# Tuning a nanobody against a DUF5615 protein

The target is a DUF5615 domain-containing protein from Thermoprotei: MHRVRLVFDIPCIGFARRYKRVLEAKGIEVIIPSDGVARHDLSLHAYAVSRNAIVVTTDKRFPDPKIVLPMYTKEGKKPKYEKWHTALMKELRRLRAGFNATDKSDPFHY

The starting binder is a 122-residue nanobody: EVQLQASGGGLVQAGGSLRLSCAASGSNFRTLAMAWYRQSPGKERELVAKSGILGTKIADSVKGRFTISNDAAKNTVDLQMNSLKPEDTAVYYCNATVSDRDDPDYDFDQVWGQGTQVTVSS

Co-folded model of the target and the binder:
Amino acid sequence: MHRVRLVFDIPCIGFARRYKRVLEAKGIEVIIPSDGVARHDLSLHAYAVSRNAIVVTTDKRFPDPKIVLPMYTKEGKKPKYEKWHTALMKELRRLRAGFNATDKSDPFHY
Amino acid sequence: EVQLQASGGGLVQAGGSLRLSCAASGSNFRTLAMAWYRQSPGKERELVAKSGILGTKIADSVKGRFTISNDAAKNTVDLQMNSLKPEDTAVYYCNATVSDRDDPDYDFDQVWGQGTQVTVSS
């Protein structure tokens, strides 16, 4: 329908800067918020909502709409940005599939 | 597990307005999209409007008169219905496409509300 817009929480800004061109080549708008906006979860959430954007964060408690990237691997190390890119693209595909799902089911049949 | 509660229907005069609300509740889920469908007697159920974080769709028959909005953090969707016509009389059903929050490989499901009657008198 329209471009995907992503707003990046502070822990994800380094990833956003490195992958900005890659993501934009795929039609994804990358928004890196000012420090004033990003410092508080409520400010970042409100900013993202006003822009029809999804927050990319490492905080599972952040309000939806969000995409949560893992803060640590199972080995306790910070994930490489390539793994974050893979995780992000997988979640965007899931969100697109869920929105595009047609209603073929009859809710009164089991 | 996930349940939808809809409200806001009723009887209204032609030209009037109604606002339908729907909330999804349950544990360990996220909504990927929420929608309003309607069904008139003798007709098939039709999509009225659908909203998710990646976009919206509105049926041509209500474009300009109905507005959909959703709050993904609260798992709610509202349908503002203005300039209502007798042809809008129907049972309105909320629908949500949901997935397991903790399993990113889990397939998604569709969940339906009970329906709420909207009657527009001339």

The site centres on a helical stretch of the target from K90 to N100, together with the loop after it, the P63 to K66 segment, and residues such as V4 and I54. The nanobody's CDR2 lies against target V4, I54, L95 and F99. Its CDR1 reaches target D64, E91 and G98, and its CDR3 runs along the target from K90 to A101.

Both chains are numbered sequentially, without an antibody numbering scheme. Every structure and binding outcome here is computed, and none is measured.

## 1. S51->M + G55->N + P104->M

What is the predicted effect of S51->M + G55->N + P104->M on binding? Neutral, so we keep the starting design.

In CDR2, M51 only grazes target F99, as serine does, while N55 settles against that ring. In CDR3, M104 gives up proline's backbone hydrogen bond to target R94, and neighbouring D105 loses its salt bridge to target K90. The gains and losses may cancel.

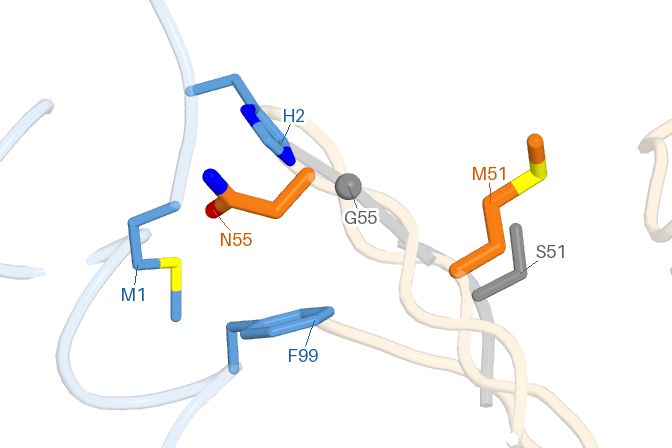
G55->N and S51->M near target M1, H2 and F99, with old side chains in gray, new ones in orange and target residues in blue. These views use one predicted model apiece and draw its polar contacts as dashes; the discussion ignores those that don't recur across predictions.

## 2. L54->I

What happens to binding if we go with L54->I? It is predicted to improve greatly, making this the best design so far.

Leucine at this CDR2 position rests on target V4, L95 and R96. Isoleucine keeps those partners and also reaches the target's I54 and L92. The two side chains are the same size, but isoleucine branches closer to the backbone, which probably suits the shape of this hydrophobic patch better.

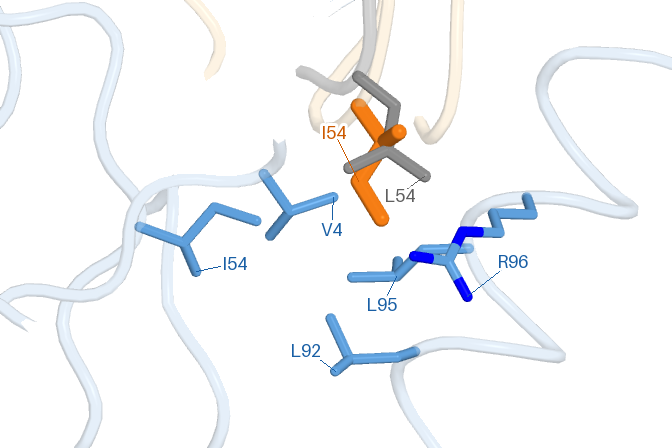
L54->I among target V4, I54, L92, L95 and R96.

## 3. L32->F + T97->V + Q110->H

What does L32->F + T97->V + Q110->H do to affinity for the target? It raises predicted affinity, and all three substitutions are carried forward.

In CDR1, L32 hardly reaches the helix, whereas the larger F32 lies against target R94, L95 and G98. In CDR3, V97 covers target G98 as threonine does, but without a hydroxyl. H110 replaces glutamine's glancing contacts with a hydrogen bond to the backbone of target A101 and packing against T102 and D103. Any of these could help, and we cannot divide the credit.

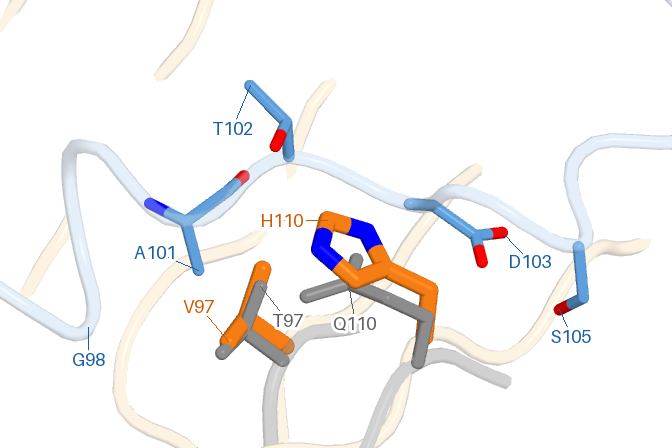
Q110->H and T97->V beside target G98, A101, T102 and D103.

## 4. R30->Y + G55->A

What consequence does R30->Y + G55->A have for binding? Modelled binding becomes much weaker, and the pair is dropped.

R30 in CDR1 forms a salt bridge with target D64 and a hydrogen bond to the backbone of K66. Tyrosine trades both for contact with target L95. In CDR2, A55 brings a methyl group against target M1 and F99. Losing the charge, losing glycine's flexibility, or both may be responsible.

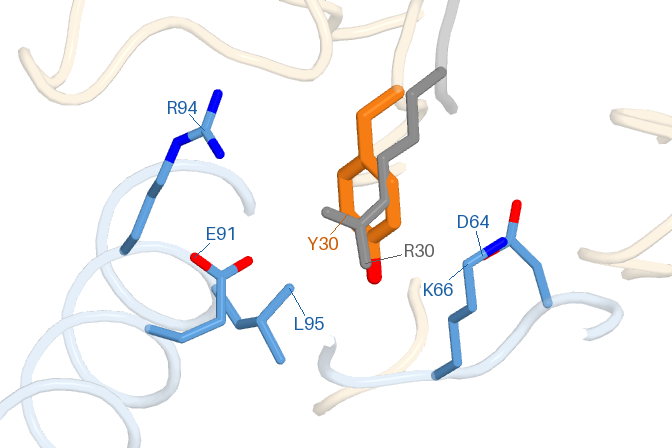
R30->Y with target D64, K66, E91, R94 and L95.

## 5. I53->A

Say we engineer I53->A into the binder: gain, loss, or no real change? No real change is predicted, so the best design so far stands.

I53 in CDR2 touches target I54, P65 and L95, while alanine reaches only target I54. Binder R30 also lets go of target D64 and K66. Apparently neither the bulk at position 53 nor those R30 contacts are essential.

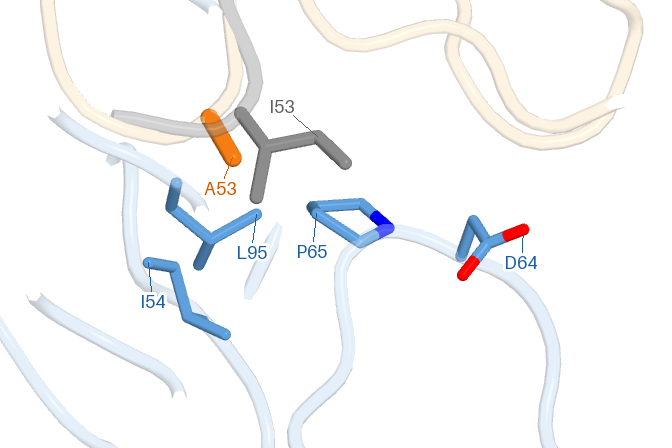
I53->A next to target I54, D64, P65 and L95.

## 6. D109->Y

What is the effect of D109->Y on binding? Strongly negative in the prediction, so D109 stays.

Neither residue at this CDR3 position makes lasting contact with the target. Elsewhere, binder R30 loses its salt bridge to target D64, and CDR3 contacts shift around target R93 and R94. These changes do not clearly explain so large a drop.

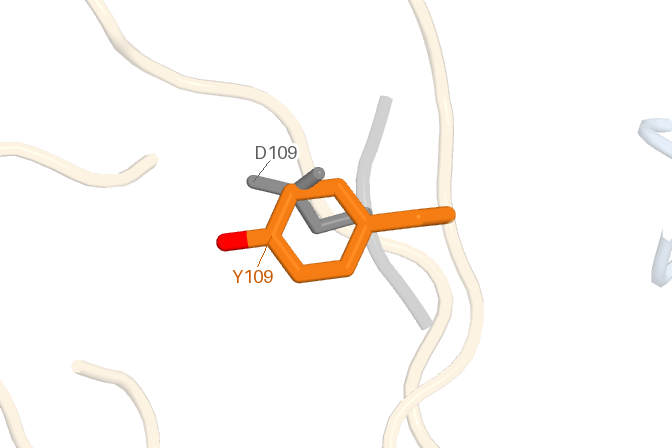
D109->Y, with no target residue near enough to draw.

## 7. I53->V + I54->S + F108->V

What happens if we go with I53->V + I54->S + F108->V? Predicted binding gets far weaker, and none is kept.

The nanobody can no longer be placed reliably, so we have only the old contacts to reason from. Serine puts a small polar group where binder I54 meets target V4, L95 and R96. V108 removes the CDR3 ring that covers target A97, G98 and A101. Since position 53 tolerates even alanine, these two are the likelier causes.

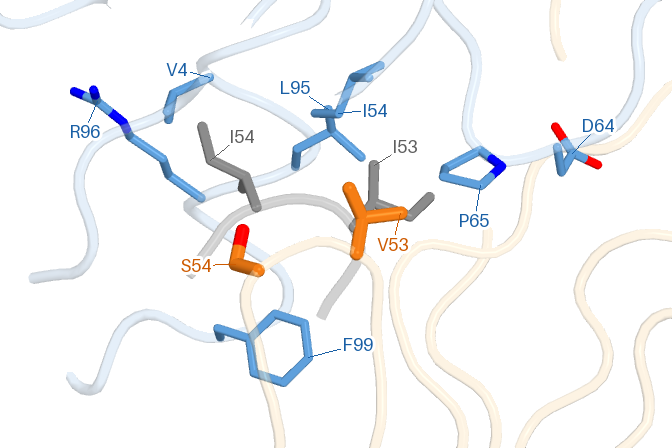
I53->V and I54->S with target V4, I54, P65, L95 and R96.

## 8. A33->V

What does A33->V do to affinity? It sharply reduces computed affinity, so we keep alanine.

A33 in CDR1 sits against target F99. Valine keeps that contact and adds target T102, but binder F108 leaves target A101, and salt bridges to target D64 and D106 disappear. The branched side chain may be too bulky here, nudging the rest of the interface out of place.

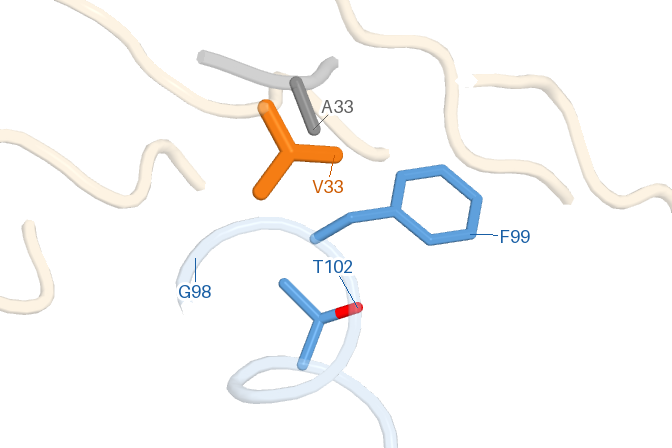
A33->V beside target G98, F99 and T102.

## 9. K57->R + Y106->G + H110->N

What consequence does K57->R + Y106->G + H110->N have? Binding is expected to become weaker, and the best design so far is unchanged.

R57 in CDR2 leans on target F99, which lysine only brushes. In CDR3, G106 loses tyrosine's packing against target R93 and R94, though its backbone hydrogen-bonds to R94. N110 still touches target D103, but lacks histidine's contact with T102 and its hydrogen bond to A101. That looser hold on the loop is a plausible cause, although this design does not isolate it.

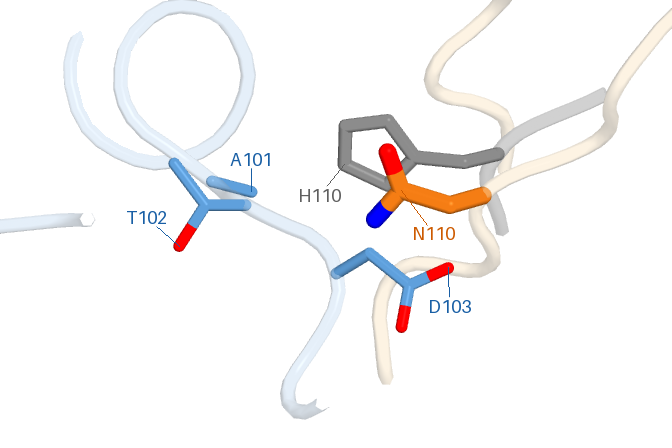
H110->N alongside target A101, T102 and D103.

## 10. I53->A + D109->Y

Say we build in I53->A + D109->Y: gain, loss, or no real change? No real change in modelled binding, and the pair is not adopted.

A53 again touches only target I54, and Y109 stays off the target. Binder R101 takes over from R30 in pairing with target D64. Notice that D109->Y, so costly alone, is tolerated alongside A53. The contacts do not show why, but the effects of substitutions need not add up.

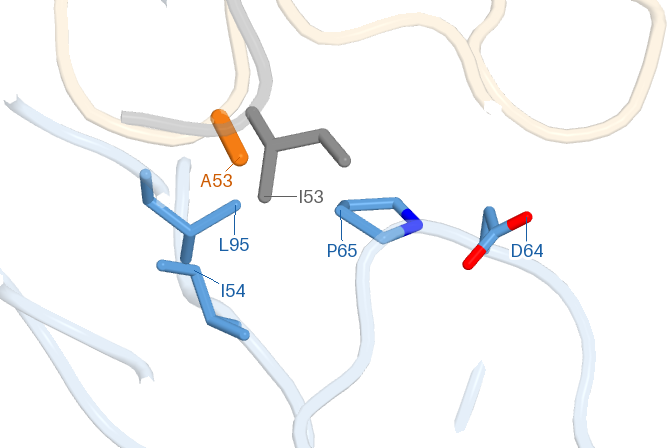
I53->A with target I54, D64, P65 and L95.

## 11. T31->V

What is the predicted effect of T31->V? Negative, so T31 remains.

This CDR1 position has no stable target partner before or after. Salt bridges from binder R30 to target D64 and from binder R45 to target D106 are lost. Threonine's hydroxyl may help shape the loop, but no direct contact accounts for the result.

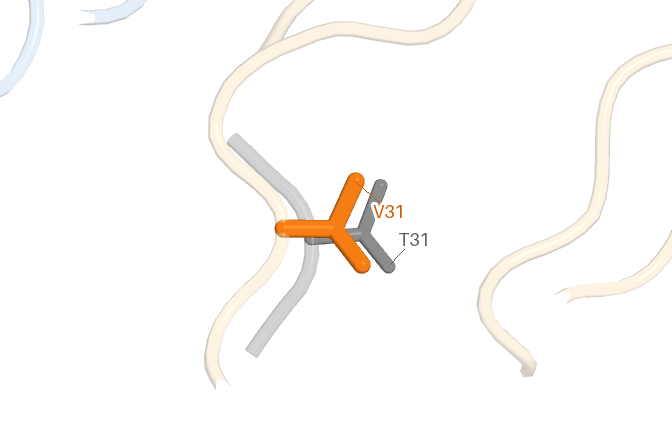
T31->V, with no target residue within drawing range.

## 12. G55->R + F108->L + H110->D

What happens to binding with G55->R + F108->L + H110->D? It is predicted to get much weaker, and we discard all three.

No dependable binding arrangement emerges. Arginine adds bulk and charge where G55 skims target H2 and F99, and leucine removes the flat ring over target G98. Aspartate puts a negative charge where H110 meets the target's acidic D103, which could cause repulsion. Each is a reasonable suspect.

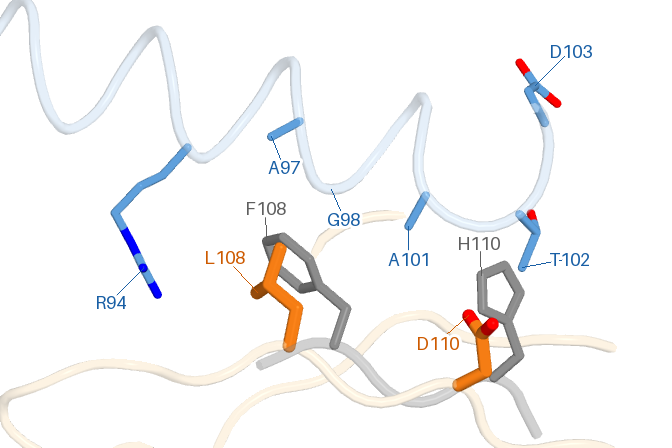
H110->D and F108->L with target A97, G98, A101, T102 and D103.

## 13. G52->L + Y106->D + F108->L

What does G52->L + Y106->D + F108->L do to affinity? It greatly reduces predicted affinity, so nothing is carried forward.

The modelled complex is too uncertain to give new contacts. G52 in CDR2 lies just within reach of target F99, where leucine may not fit. CDR3 meanwhile loses the rings of Y106 and F108, both of which lie along the target helix. Crowding and lost packing could both contribute.

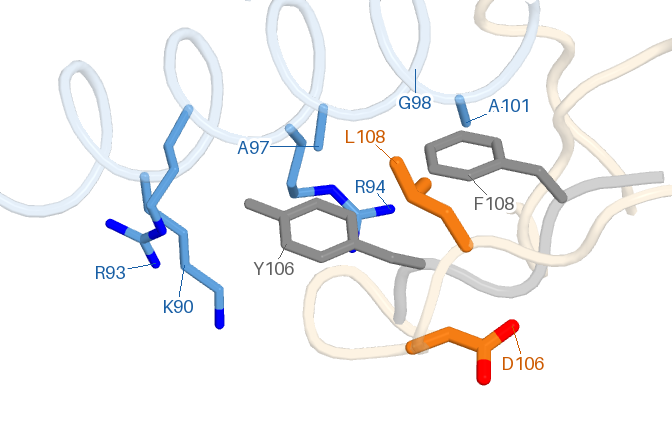
F108->L and Y106->D with target K90, R93, R94, A97, G98 and A101.

## 14. I54->D

What consequence does I54->D have for binding? Computed binding becomes far weaker, so isoleucine stays.

This substitution alone leaves the nanobody without a convincing position on the target. Binder I54 nestles against target V4, L95 and R96. Aspartate would have to shed water to enter that largely hydrophobic patch, a cost that the nearby arginine apparently cannot repay. The earlier design containing S54 fits the same reading.

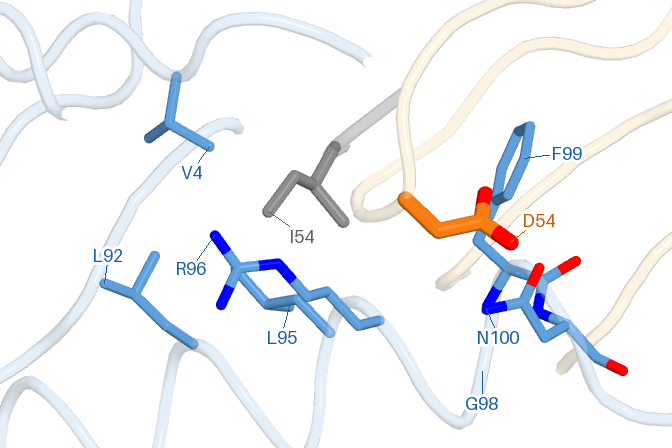
I54->D laid onto the earlier design's pose, among target V4, L92, L95, R96 and F99.

## 15. G55->S

Say we introduce G55->S: gain, loss, or no real change? A predicted loss, and we keep glycine.

Serine presses on target F99, which glycine scarcely touches, and target D64 switches partners from binder R30 to R101. This part of CDR2 may favor glycine's small size or backbone freedom. The preference is not absolute, since N55 is tolerated with its accompanying substitutions in design 1.

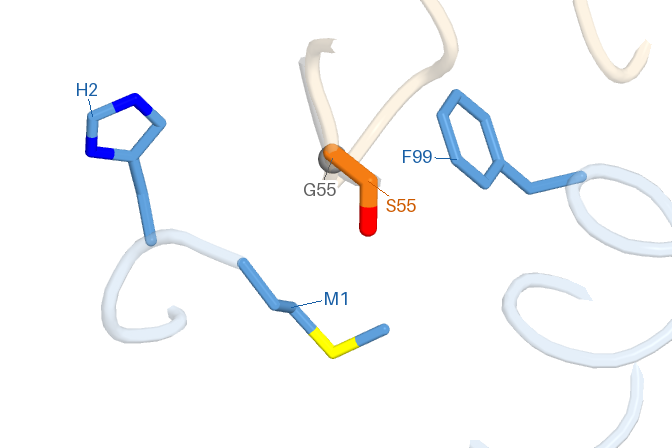
G55->S near target M1, H2 and F99.

## 16. G52->I + G55->N + D100->E

What is the effect of G52->I + G55->N + D100->E on binding? The prediction is strongly negative, and the set is dropped.

There is no trustworthy model of the new contacts. Both CDR2 glycines near target F99 acquire side chains, while D100 in CDR3, at the fringe of target R94, lengthens but keeps its charge. Crowding at position 52 would also fit design 13, though neither design tests it alone.

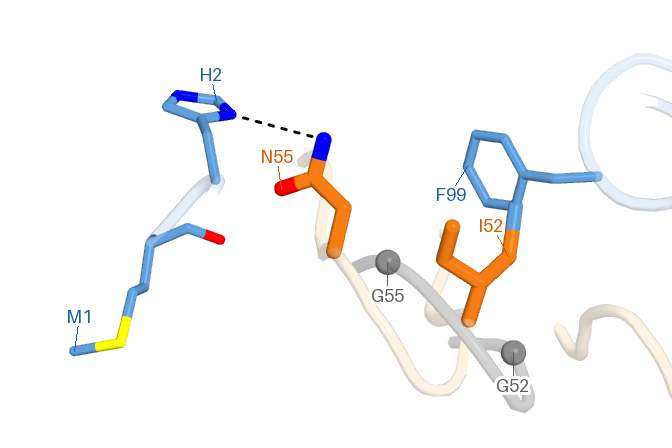
G55->N and G52->I with target M1, H2 and F99.

## 17. I53->A + Y106->G

What does I53->A + Y106->G do to affinity? It raises predicted affinity, giving a new best design so far.

A53 keeps only its contact with target I54. G106 gives up tyrosine's packing and its hydrogen bonds to the target backbone, and uses its own backbone to bond with target R94. Binder P104 also gains a backbone hydrogen bond to that arginine, binder D105 pairs with target K90, and binder I54 reaches target F99.

Because I53->A alone is neutral, Y106->G appears to supply the gain in this setting, perhaps by letting CDR3 settle against the helix. Similar contacts appear in the less favorable design 9, where the other substitutions may outweigh them.

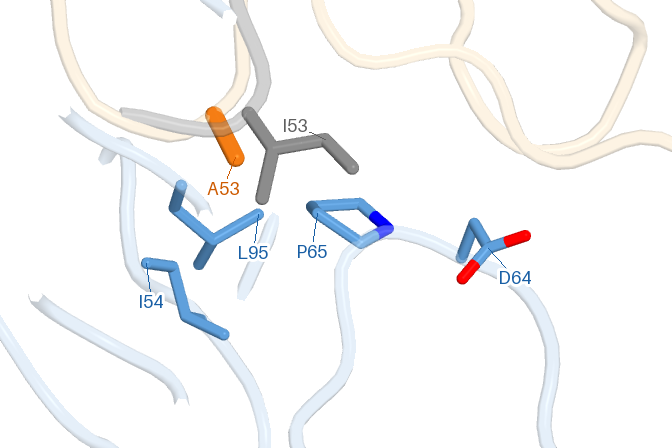
I53->A beside target I54, D64, P65 and L95.

## The resulting design and what the target wants

The best design overall is design 17: EVQLQASGGGLVQAGGSLRLSCAASGSNFRTFAMAWYRQSPGKERELVAKSGAIGTKIADSVKGRFTISNDAAKNTVDLQMNSLKPEDTAVYYCNAVVSDRDDPDGDFDHVWGQGTQVTVSS

It carries L32->F + I53->A + L54->I + T97->V + Y106->G + Q110->H. It is predicted to bind far better than the starting nanobody, and its interface is modelled with confidence.

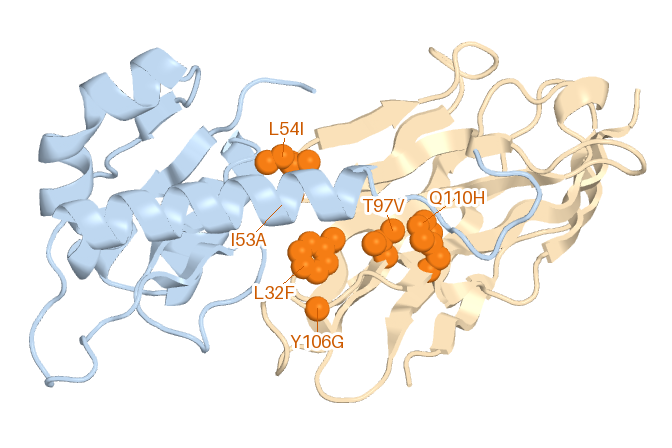
The whole final complex, with the target in pale blue, the binder in pale orange and side chains that differ from the start as orange spheres.

The predictions most clearly favor a well-fitted hydrophobic side chain at binder position 54, with isoleucine against target V4, L95 and R96. Around target F99 they favor small binder residues: A33, G55 and probably G52. Position 53 needs no more than alanine.

Along the target helix, the favored design lays aromatic F32 and F108, together with V97, over target G98, while its H110 hydrogen-bonds to the loop beyond. The evidence for these positions comes only from combined substitutions. With glycine at 106, CDR3 offers backbone hydrogen bonds to target R94 and the acidic D105 to target K90.

The predictions argue against aspartate at binder position 54, extra bulk at 33 and probably 52, and possibly any loss of the ring at 108. They also call for care at binder T31 and D109, where a substitution can weaken modelled binding without touching the target.